# A nanobody on the glycine cleavage system H protein

The surface covered here is mixed: two short stretches of helix offer small and greasy side chains, while neighbouring strands and loops add many acidic groups, a few basic ones and an exposed tyrosine. It belongs to the glycine cleavage system H protein of Rhodospirillum rubrum, which carries reaction intermediates on a lipoyl group attached to a lysine. The binder is a nanobody, a single domain that reaches its target mainly through three loops, CDR1, CDR2 and CDR3.

Target sequence: MSKLYFTEDHEWVSVDDDGIGTIGITDYAQKQLGDVVFVELPEIGREIERGGDAAVVESVKAASEVYSPVSGEVVEANDSLPEAPGQVNTDALGDGWFFKVRLSEPAELDELMDQEAYDAFVGELD

Starting template: DVQLVESGGGLVQPGGSLRLSCAASESIVSRYSMAWYRQGPGEQRELVAVILRNGRTRYADSVKGRFTISRDNAKNMVYLLMSNLRPEDTAVYYCNRNVYEPWGQGTQVTVSS

The predicted pose of the binder on its target:
């Protein structure tokens, strides 16, 4: 798995060698949401800015927007999630991914948290 | 840190109406999705209504057609207009940016004859 970057809104992004970022929500986020029952994914080809609305996740107890950690074009969406939204709970950092973006501004990654910083951030929330 | 303060609750008869308000200490209402939750006596907290950043709204089935969430970005306010209230709507109501944030004190709504 490539290096992970995190936002304060509990999104993660992992960028491959081709500049394609895979995006999802963290294990902390899926635990706080509870059983996920609905996911709305972005359309392929859509241009997104960092911090912009990208997806919606809904559980039996809550709904939240998933904001994009990075700017770019949506190149893929996880088509298995609408049929099996519980993948977000069981494998948040793997099969529970939401969408992929071709990064337009790779330098934006420098403004995101690494794993150590994110772990510290989450530790302060309780 | 952003502060969210709920108000507007009270005692109301069945069939009545109330408007709840959620005041934000900073300009967050336009930048994030906002939601109302409620917790009845002895119950778990449940989602009532969401207003997404793009303005789309979603509602719990139990309140669809009776409740309306809205916001006023200029005043940093989120509202929940509750109509045709029922005894089962009795609860402490909370607003929050999302489920990840700490909960405030809420505002009590009691529907009773």
């Amino acid at each position: 798995m490539s290096k992970l970057y995190f936002t304060e809104d509990h999104e993660w992004v992992s960028v491959d060698d081709d500049g394609i970022g895979t995006i999802g929500i963290t294990d902390y986020a899926q635990k706080q949401l509870g059983d996920v029952v609905f996911v709305e994914l972005p359309e392929i080809g859509r241009e997104i800015e960092r911090g912009g609305d990208a997806a919606v996740v809904e559980s039996v107890k809550a709904a939240s927007e998933v904001y994009s950690p990075v700017s770019g074009e949506v190149v893929e969406a996880n088509d298995s999630l609408p049929e099996a939204p519980g993948q977000v709970n069981t494998d948040a950092l793997g099969d529970g991914w939401f969408f992929k973006v071709r990064l337009s501004e790779p330098a934006e990654l420098d403004e995101l948290m690494d794993q150590e910083a994110y772990d510290a951030f989450v530790g302060e929330l309780d | 840190d952003v502060q969210l303060v709920e108000s507007g609750g009270g005692l109301v008869q069945p069939g009545g109406s109330l408007r709840l308000s959620c005041a934000a200490s900073e300009s967050i209402v336009s930048r994030y999705s906002m939601a109302w939750y409620r917790q009845g006596p002895g119950e778990q907290r449940e989602l009532v209504a969401v207003i997404l950043r793009n303005g789309r709204t979603r509602y719990a089935d139990s309140v669809k057609g009776r409740f309306t969430i809205s916001r006023d970005n200029a005043k940093n306010m989120v509202y929940l207009l509750m109509s045709n209230l029922r005894p089962e709507d009795t609860a402490v109501y909370y607003c929050n940016r999302n489920v990840y944030e700490p909960w405030g004190q809420g505002t009590q709504v009691t529907v009773s004859s």

On the target, the acidic groups include D9, E40, D53, E58 and E65; the greasy and aromatic ones include A29, L33, A62 and Y67. The starting template has no confidently predicted pose, so its contacts are unknown. Structures and outcomes alike are computed by a prediction model, not measured, and real binding may differ.

## 1. R58N

What happens when R58, in CDR2, becomes asparagine? The variant ranks worse, and the template stays as it was. Neither version is placed with confidence, so no contact explains the result. The mutation swaps a long, positively charged side chain for a shorter, neutral one, and lost attraction to an acidic target surface is a possible reason.

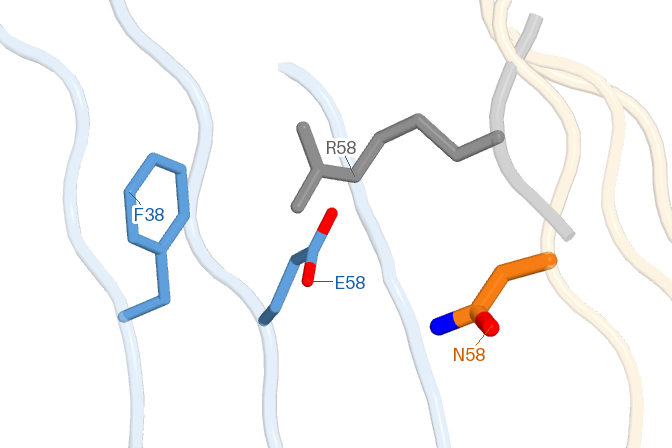
R58N in close-up, with the old side chain gray, the new one orange and target residues F38 and E58 blue. The close-ups each come from a single predicted structure, whose polar contacts are dashed; the text counts only contacts that most of the models share.

## 2. R31Y + Y100V

Can CDR1 take a tyrosine at R31 while CDR3 takes a valine at Y100? By the model, this variant is less likely to bind, and the template is kept. One mutation removes a positive charge and the other an aromatic ring, but they are tested together and without a reliable pose. Their separate effects can't be told apart.

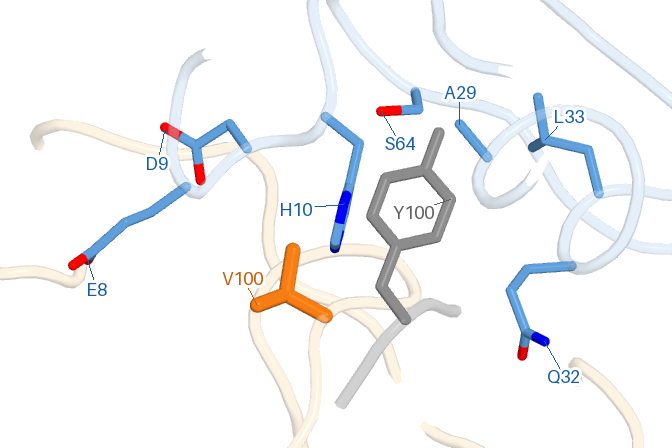
Y100V in close-up, with target residues including H10, A29, Q32 and L33.

## 3. R31G

What if R31 loses its side chain altogether and becomes glycine? Predicted affinity is lower, and the template is unchanged. The contacts are again unresolved on both sides of the comparison. Glycine removes the charge and also makes the loop more flexible; either could matter, and the model gives no contact to decide between them.

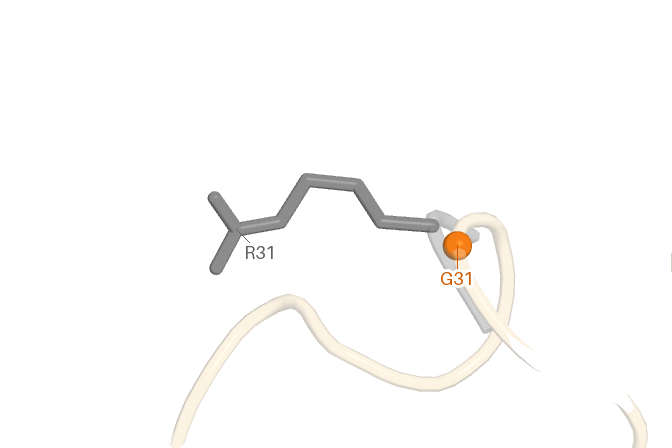
R31G in close-up, where no target residue is close enough to be drawn.

## 4. L52S + V99I

How does the template respond when L52 in CDR2 becomes serine and V99 in CDR3 becomes isoleucine? The pair is computed to be favorable, and this variant becomes the new template. A confident pose now appears. In it, I99 rests against the target's L33 and A62, and its backbone hydrogen-bonds to S64, while S52 only grazes E40. Isoleucine's extra bulk suits a greasy spot, though the two mutations are never separated, so the credit stays shared.

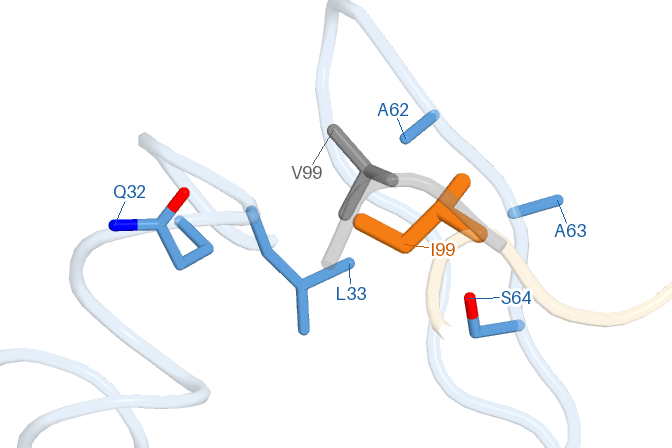
V99I in close-up, with target residues including L33, A62 and S64.

## 5. N98H

Does histidine serve at N98, in CDR3, next to the new isoleucine? This variant ranks worse than the template, which carries on. In the template, N98 lies against the target's Y67; with H98 the confident pose is gone, so no replacement contact can be read. Histidine is bulkier than asparagine and may fit less easily here.

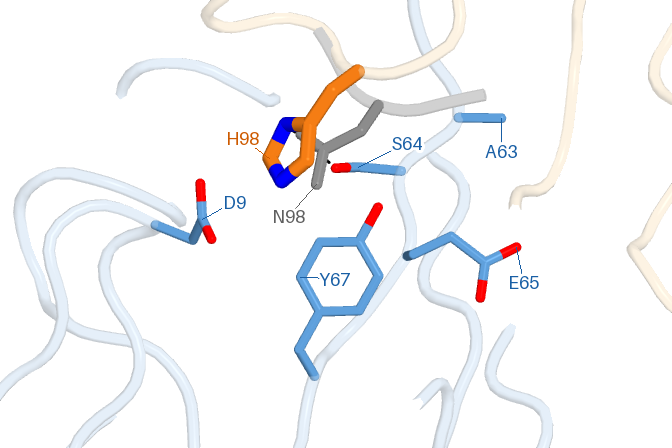
N98H in close-up, with target residues including S64, E65 and Y67.

## 6. Y100A

How much depends on the side chain of Y100, in CDR3? Cutting it back to alanine sends computed binding down by a large margin, so the template is retained. There, Y100 packs against H10, A29 and Q32 of the target, and its side chain hydrogen-bonds to the backbone of A29. Alanine is too small to fill that space, which probably accounts for the loss; the variant has no confident pose.

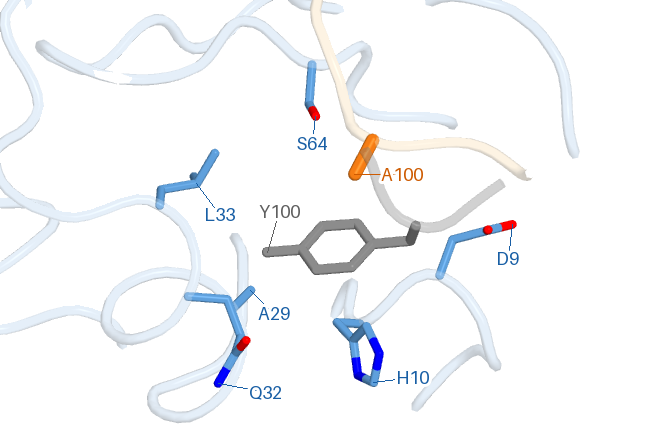
Y100A laid onto the earlier design's pose, with target residues including H10, A29 and Q32.

## 7. R53Q + Y100M

Could a flexible, greasy methionine replace Y100 while R53, in CDR2, becomes glutamine? The combination is computed to be strongly unfavorable, and the template stands. It gives up R53's salt bridges with the target's E40 and D53, along with Y100's contacts with H10, A29 and Q32. Glutamine has no charge and methionine no ring, so either change could hurt; the variant doesn't show which matters more.

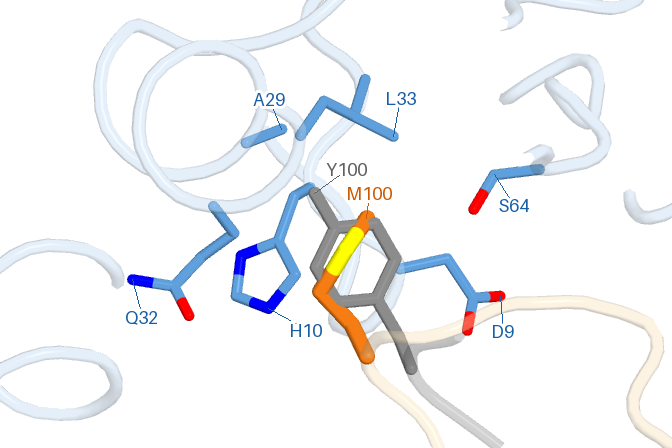
Y100M in close-up, with target residues including H10, A29 and Q32.

## 8. R53H + N98D

What if R53 becomes histidine and N98 becomes aspartate? Predicted affinity is far lower, and the template remains in place. R53 had been paired with the target's E40 and D53, despite sitting near the like-charged R46, and N98 had been touching Y67. Histidine is usually mostly neutral, so a weaker pull on the acidic pair is a likely factor. The share owed to N98D is unresolved.

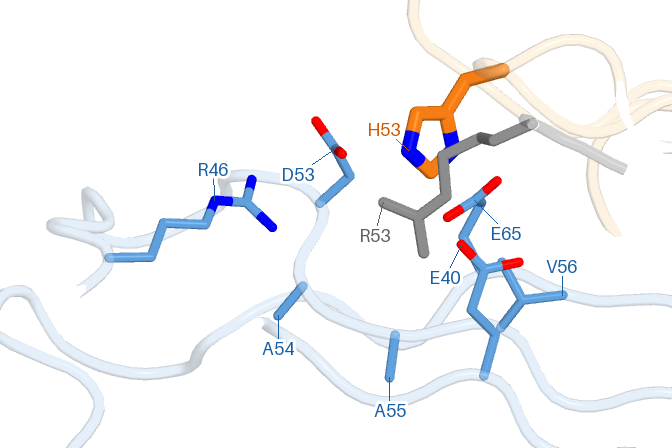
R53H in close-up, with target residues including E40, R46 and D53.

## 9. R53N + Y100I

Might a branched isoleucine do at Y100, with asparagine at R53? By the model, this variant is much less likely to bind, and the template is kept. Asparagine is short and uncharged, so it can't form R53's salt bridges with E40 and D53. Isoleucine is greasy but lacks the ring that lay against H10, A29 and Q32. Both losses come at once, and no confident pose survives to weigh them.

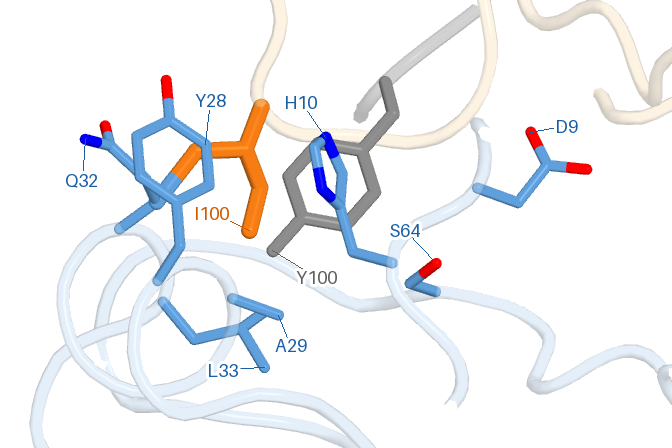
Y100I in close-up, with target residues including H10, A29 and Q32.

## 10. Y100F

What does the hydroxyl group of Y100 contribute? Phenylalanine lacks only that group, and the variant ranks better, so F100 enters the template. The ring still packs on the target's H10, A29 and Q32, while the hydrogen bond to the backbone of A29 disappears. One plausible reading is that burying the polar hydroxyl costs more than its hydrogen bond returns.

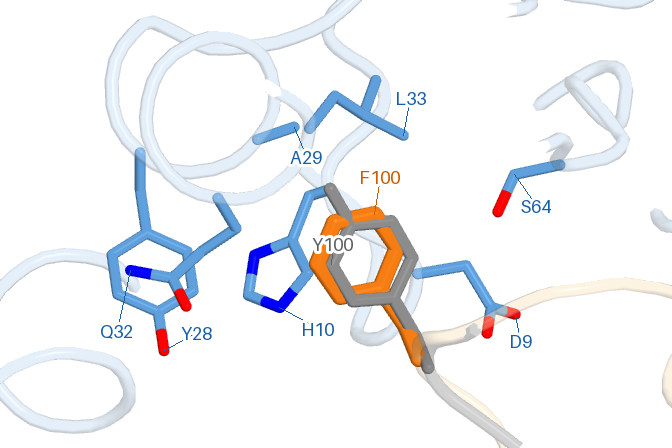
Y100F in close-up, with target residues including H10, A29 and Q32.

## 11. E101G

Is E101, at the far end of CDR3, a liability because it sits near the target's acidic D9? Replacing it with glycine makes the variant rank worse, and the template is unchanged. E101 also hydrogen-bonds to Y67 and packs against it, whereas G101 has no steady contact. Losing those interactions seems to outweigh any relief from the repulsion. Nearby, N98 trades a hydrogen bond to the backbone of E65 for one to S64.

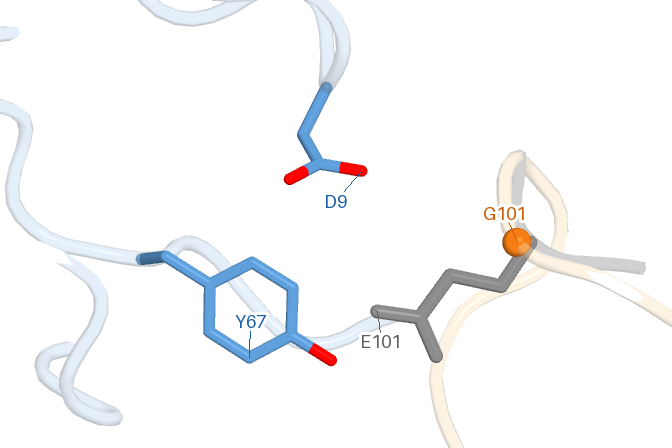
E101G in close-up, with target residues D9 and Y67.

## 12. Y32N + S33N

What do two asparagines in CDR1, at Y32 and S33, do to the interface? Computed binding goes up, and both mutations join the template. Y32 had packed on D53, E65 and Y67 of the target; N32 instead hydrogen-bonds to D53 and E65. N33 keeps S33's contact with V56 and its backbone hydrogen bond to E65, and adds a hydrogen bond to E58. R97 of the binder also gains a salt bridge with D53. Small polar side chains suit these acidic neighbors, but the two mutations can't be ranked against each other.

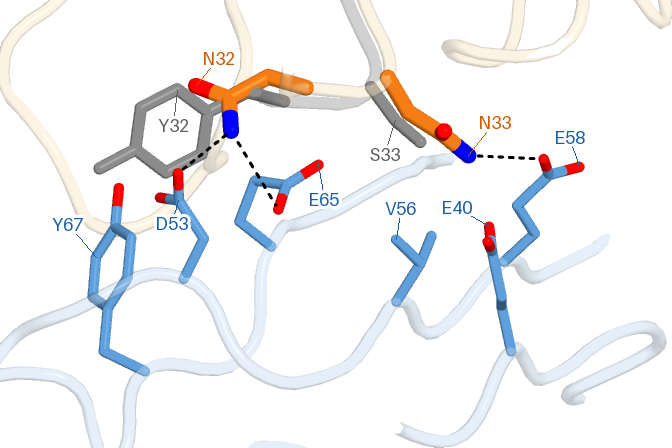
S33N and Y32N in close-up, with target residues including D53, V56, E58 and E65.

## 13. N32F + R97V

Would greasier side chains work at N32 in CDR1 and R97 in CDR3? This pair is computed to be unfavorable, leaving the template as it was. F32 packs on D53, E65 and Y67 but forms no hydrogen bonds. V97 keeps the backbone pairing with E65 and loses the salt bridge with D53 and the contacts with Y67. R53 picks up a salt bridge with E65, evidently not enough to compensate. Greasy groups are a poor match for acidic partners, though the blame can't be divided.

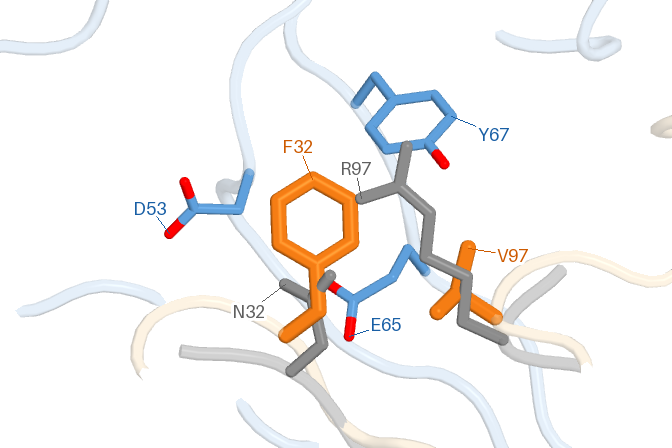
R97V and N32F in close-up, with target residues D53, E65 and Y67.

## 14. N32H + E101G

Can histidine stand in for N32 when E101 is also reduced to glycine? Predicted affinity is much lower, and the template holds. H32 still hydrogen-bonds to the target's D53 and E65, so its own contacts don't explain the drop. G101 again gives up Y67, as it did when tested alone on an earlier template. Elsewhere, R31 loses a salt bridge with D53 and R97 stops packing on Y67. The contribution of N32H remains open.

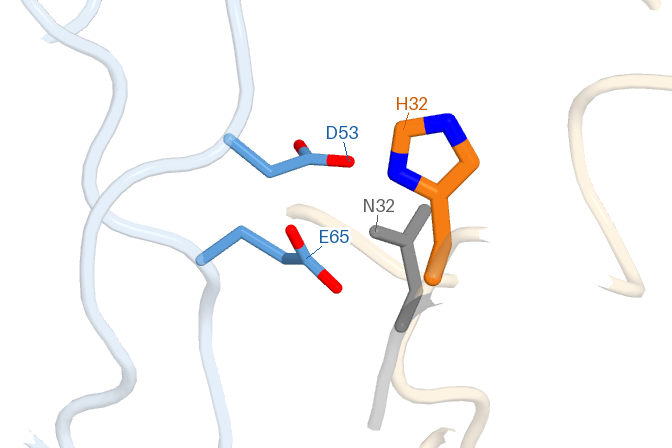
N32H in close-up, with target residues D53 and E65.

## 15. R97Y

Can a tyrosine at R97 make up in aromatic surface what it lacks in charge? The variant ranks far worse, and the template continues. R97 had a salt bridge with D53, a hydrogen bond to Y67 and a backbone pairing with E65; Y97 makes only light contact with A63, S64, E65 and Y67. The lost positive charge is the likely reason. The change also spreads: R31 lets go of D53, and N32 swaps its bonds to D53 and E65 for one to Y67, although R53 gains a salt bridge with D53.

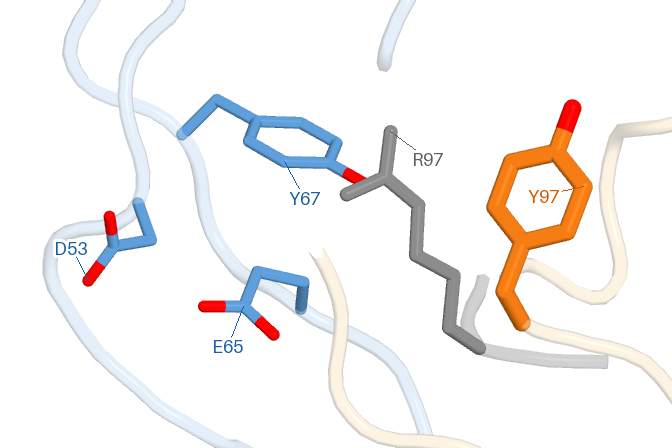
R97Y in close-up, with target residues D53, E65 and Y67.

## 16. N32H + N33S

What if histidine takes N32 while N33 goes back to serine? By the model, this variant is far less likely to bind, so the template is not replaced. H32 keeps a hydrogen bond to E65 but not the one to D53. S33 retains only its backbone bond to E65, losing V56 and E58. The whole pose shifts, and R97 loses its salt bridge with D53. Serine's shorter reach may contribute, but the mutations act together.

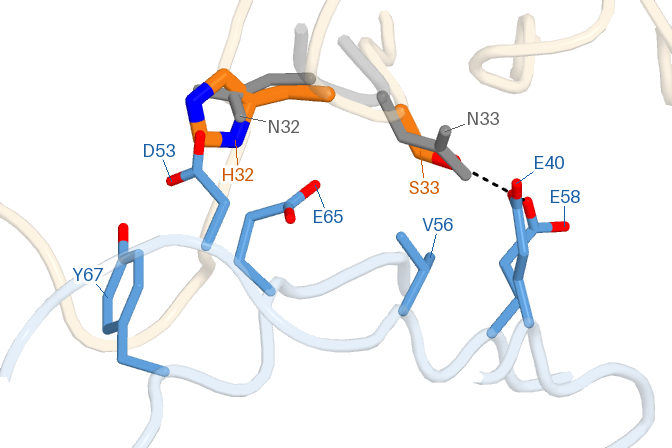
N32H and N33S in close-up, with target residues including D53, V56, E58 and E65.

## What this target wants from a binder

The best design overall is the template reached with Y32N + S33N, which also carries L52S, V99I and Y100F. It ranks far better than the start, and its interface is predicted with moderate confidence.

Best design: DVQLVESGGGLVQPGGSLRLSCAASESIVSRNNMAWYRQGPGEQRELVAVISRNGRTRYADSVKGRFTISRDNAKNMVYLLMSNLRPEDTAVYYCNRNIFEPWGQGTQVTVSS

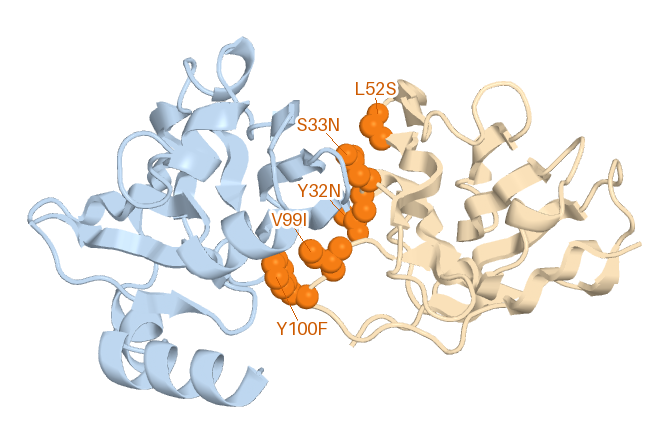
The whole final complex, with the target pale blue, the binder pale orange and the side chains that differ from the start shown as orange spheres.

The predictions favor positive charge against the acidic patch. R97 has the clearest support, since tyrosine alone costs much there. R53 pairs with E40, but its replacements were always tested beside another mutation. R31 and R58 pair with D53 and E58 in the final model, and losing either charge ranked worse at the start, when no pose was reliable.

Position 100 calls for an aromatic ring against H10, A29 and Q32. Phenylalanine is preferred to tyrosine, and alanine alone fails badly; valine, methionine and isoleucine also lost, each with a partner mutation. Beside it, a greasy I99 fits L33 and A62.

In CDR1, asparagines at 32 and 33 suit D53, E58 and E65, although their separate worth is untested. N98 is better left alone than changed to histidine, and E101 is worth keeping for Y67 despite its nearness to D9.

What to avoid, as far as the model can tell, is trading away arginines that face acidic residues, shrinking the ring at 100, or emptying position 101.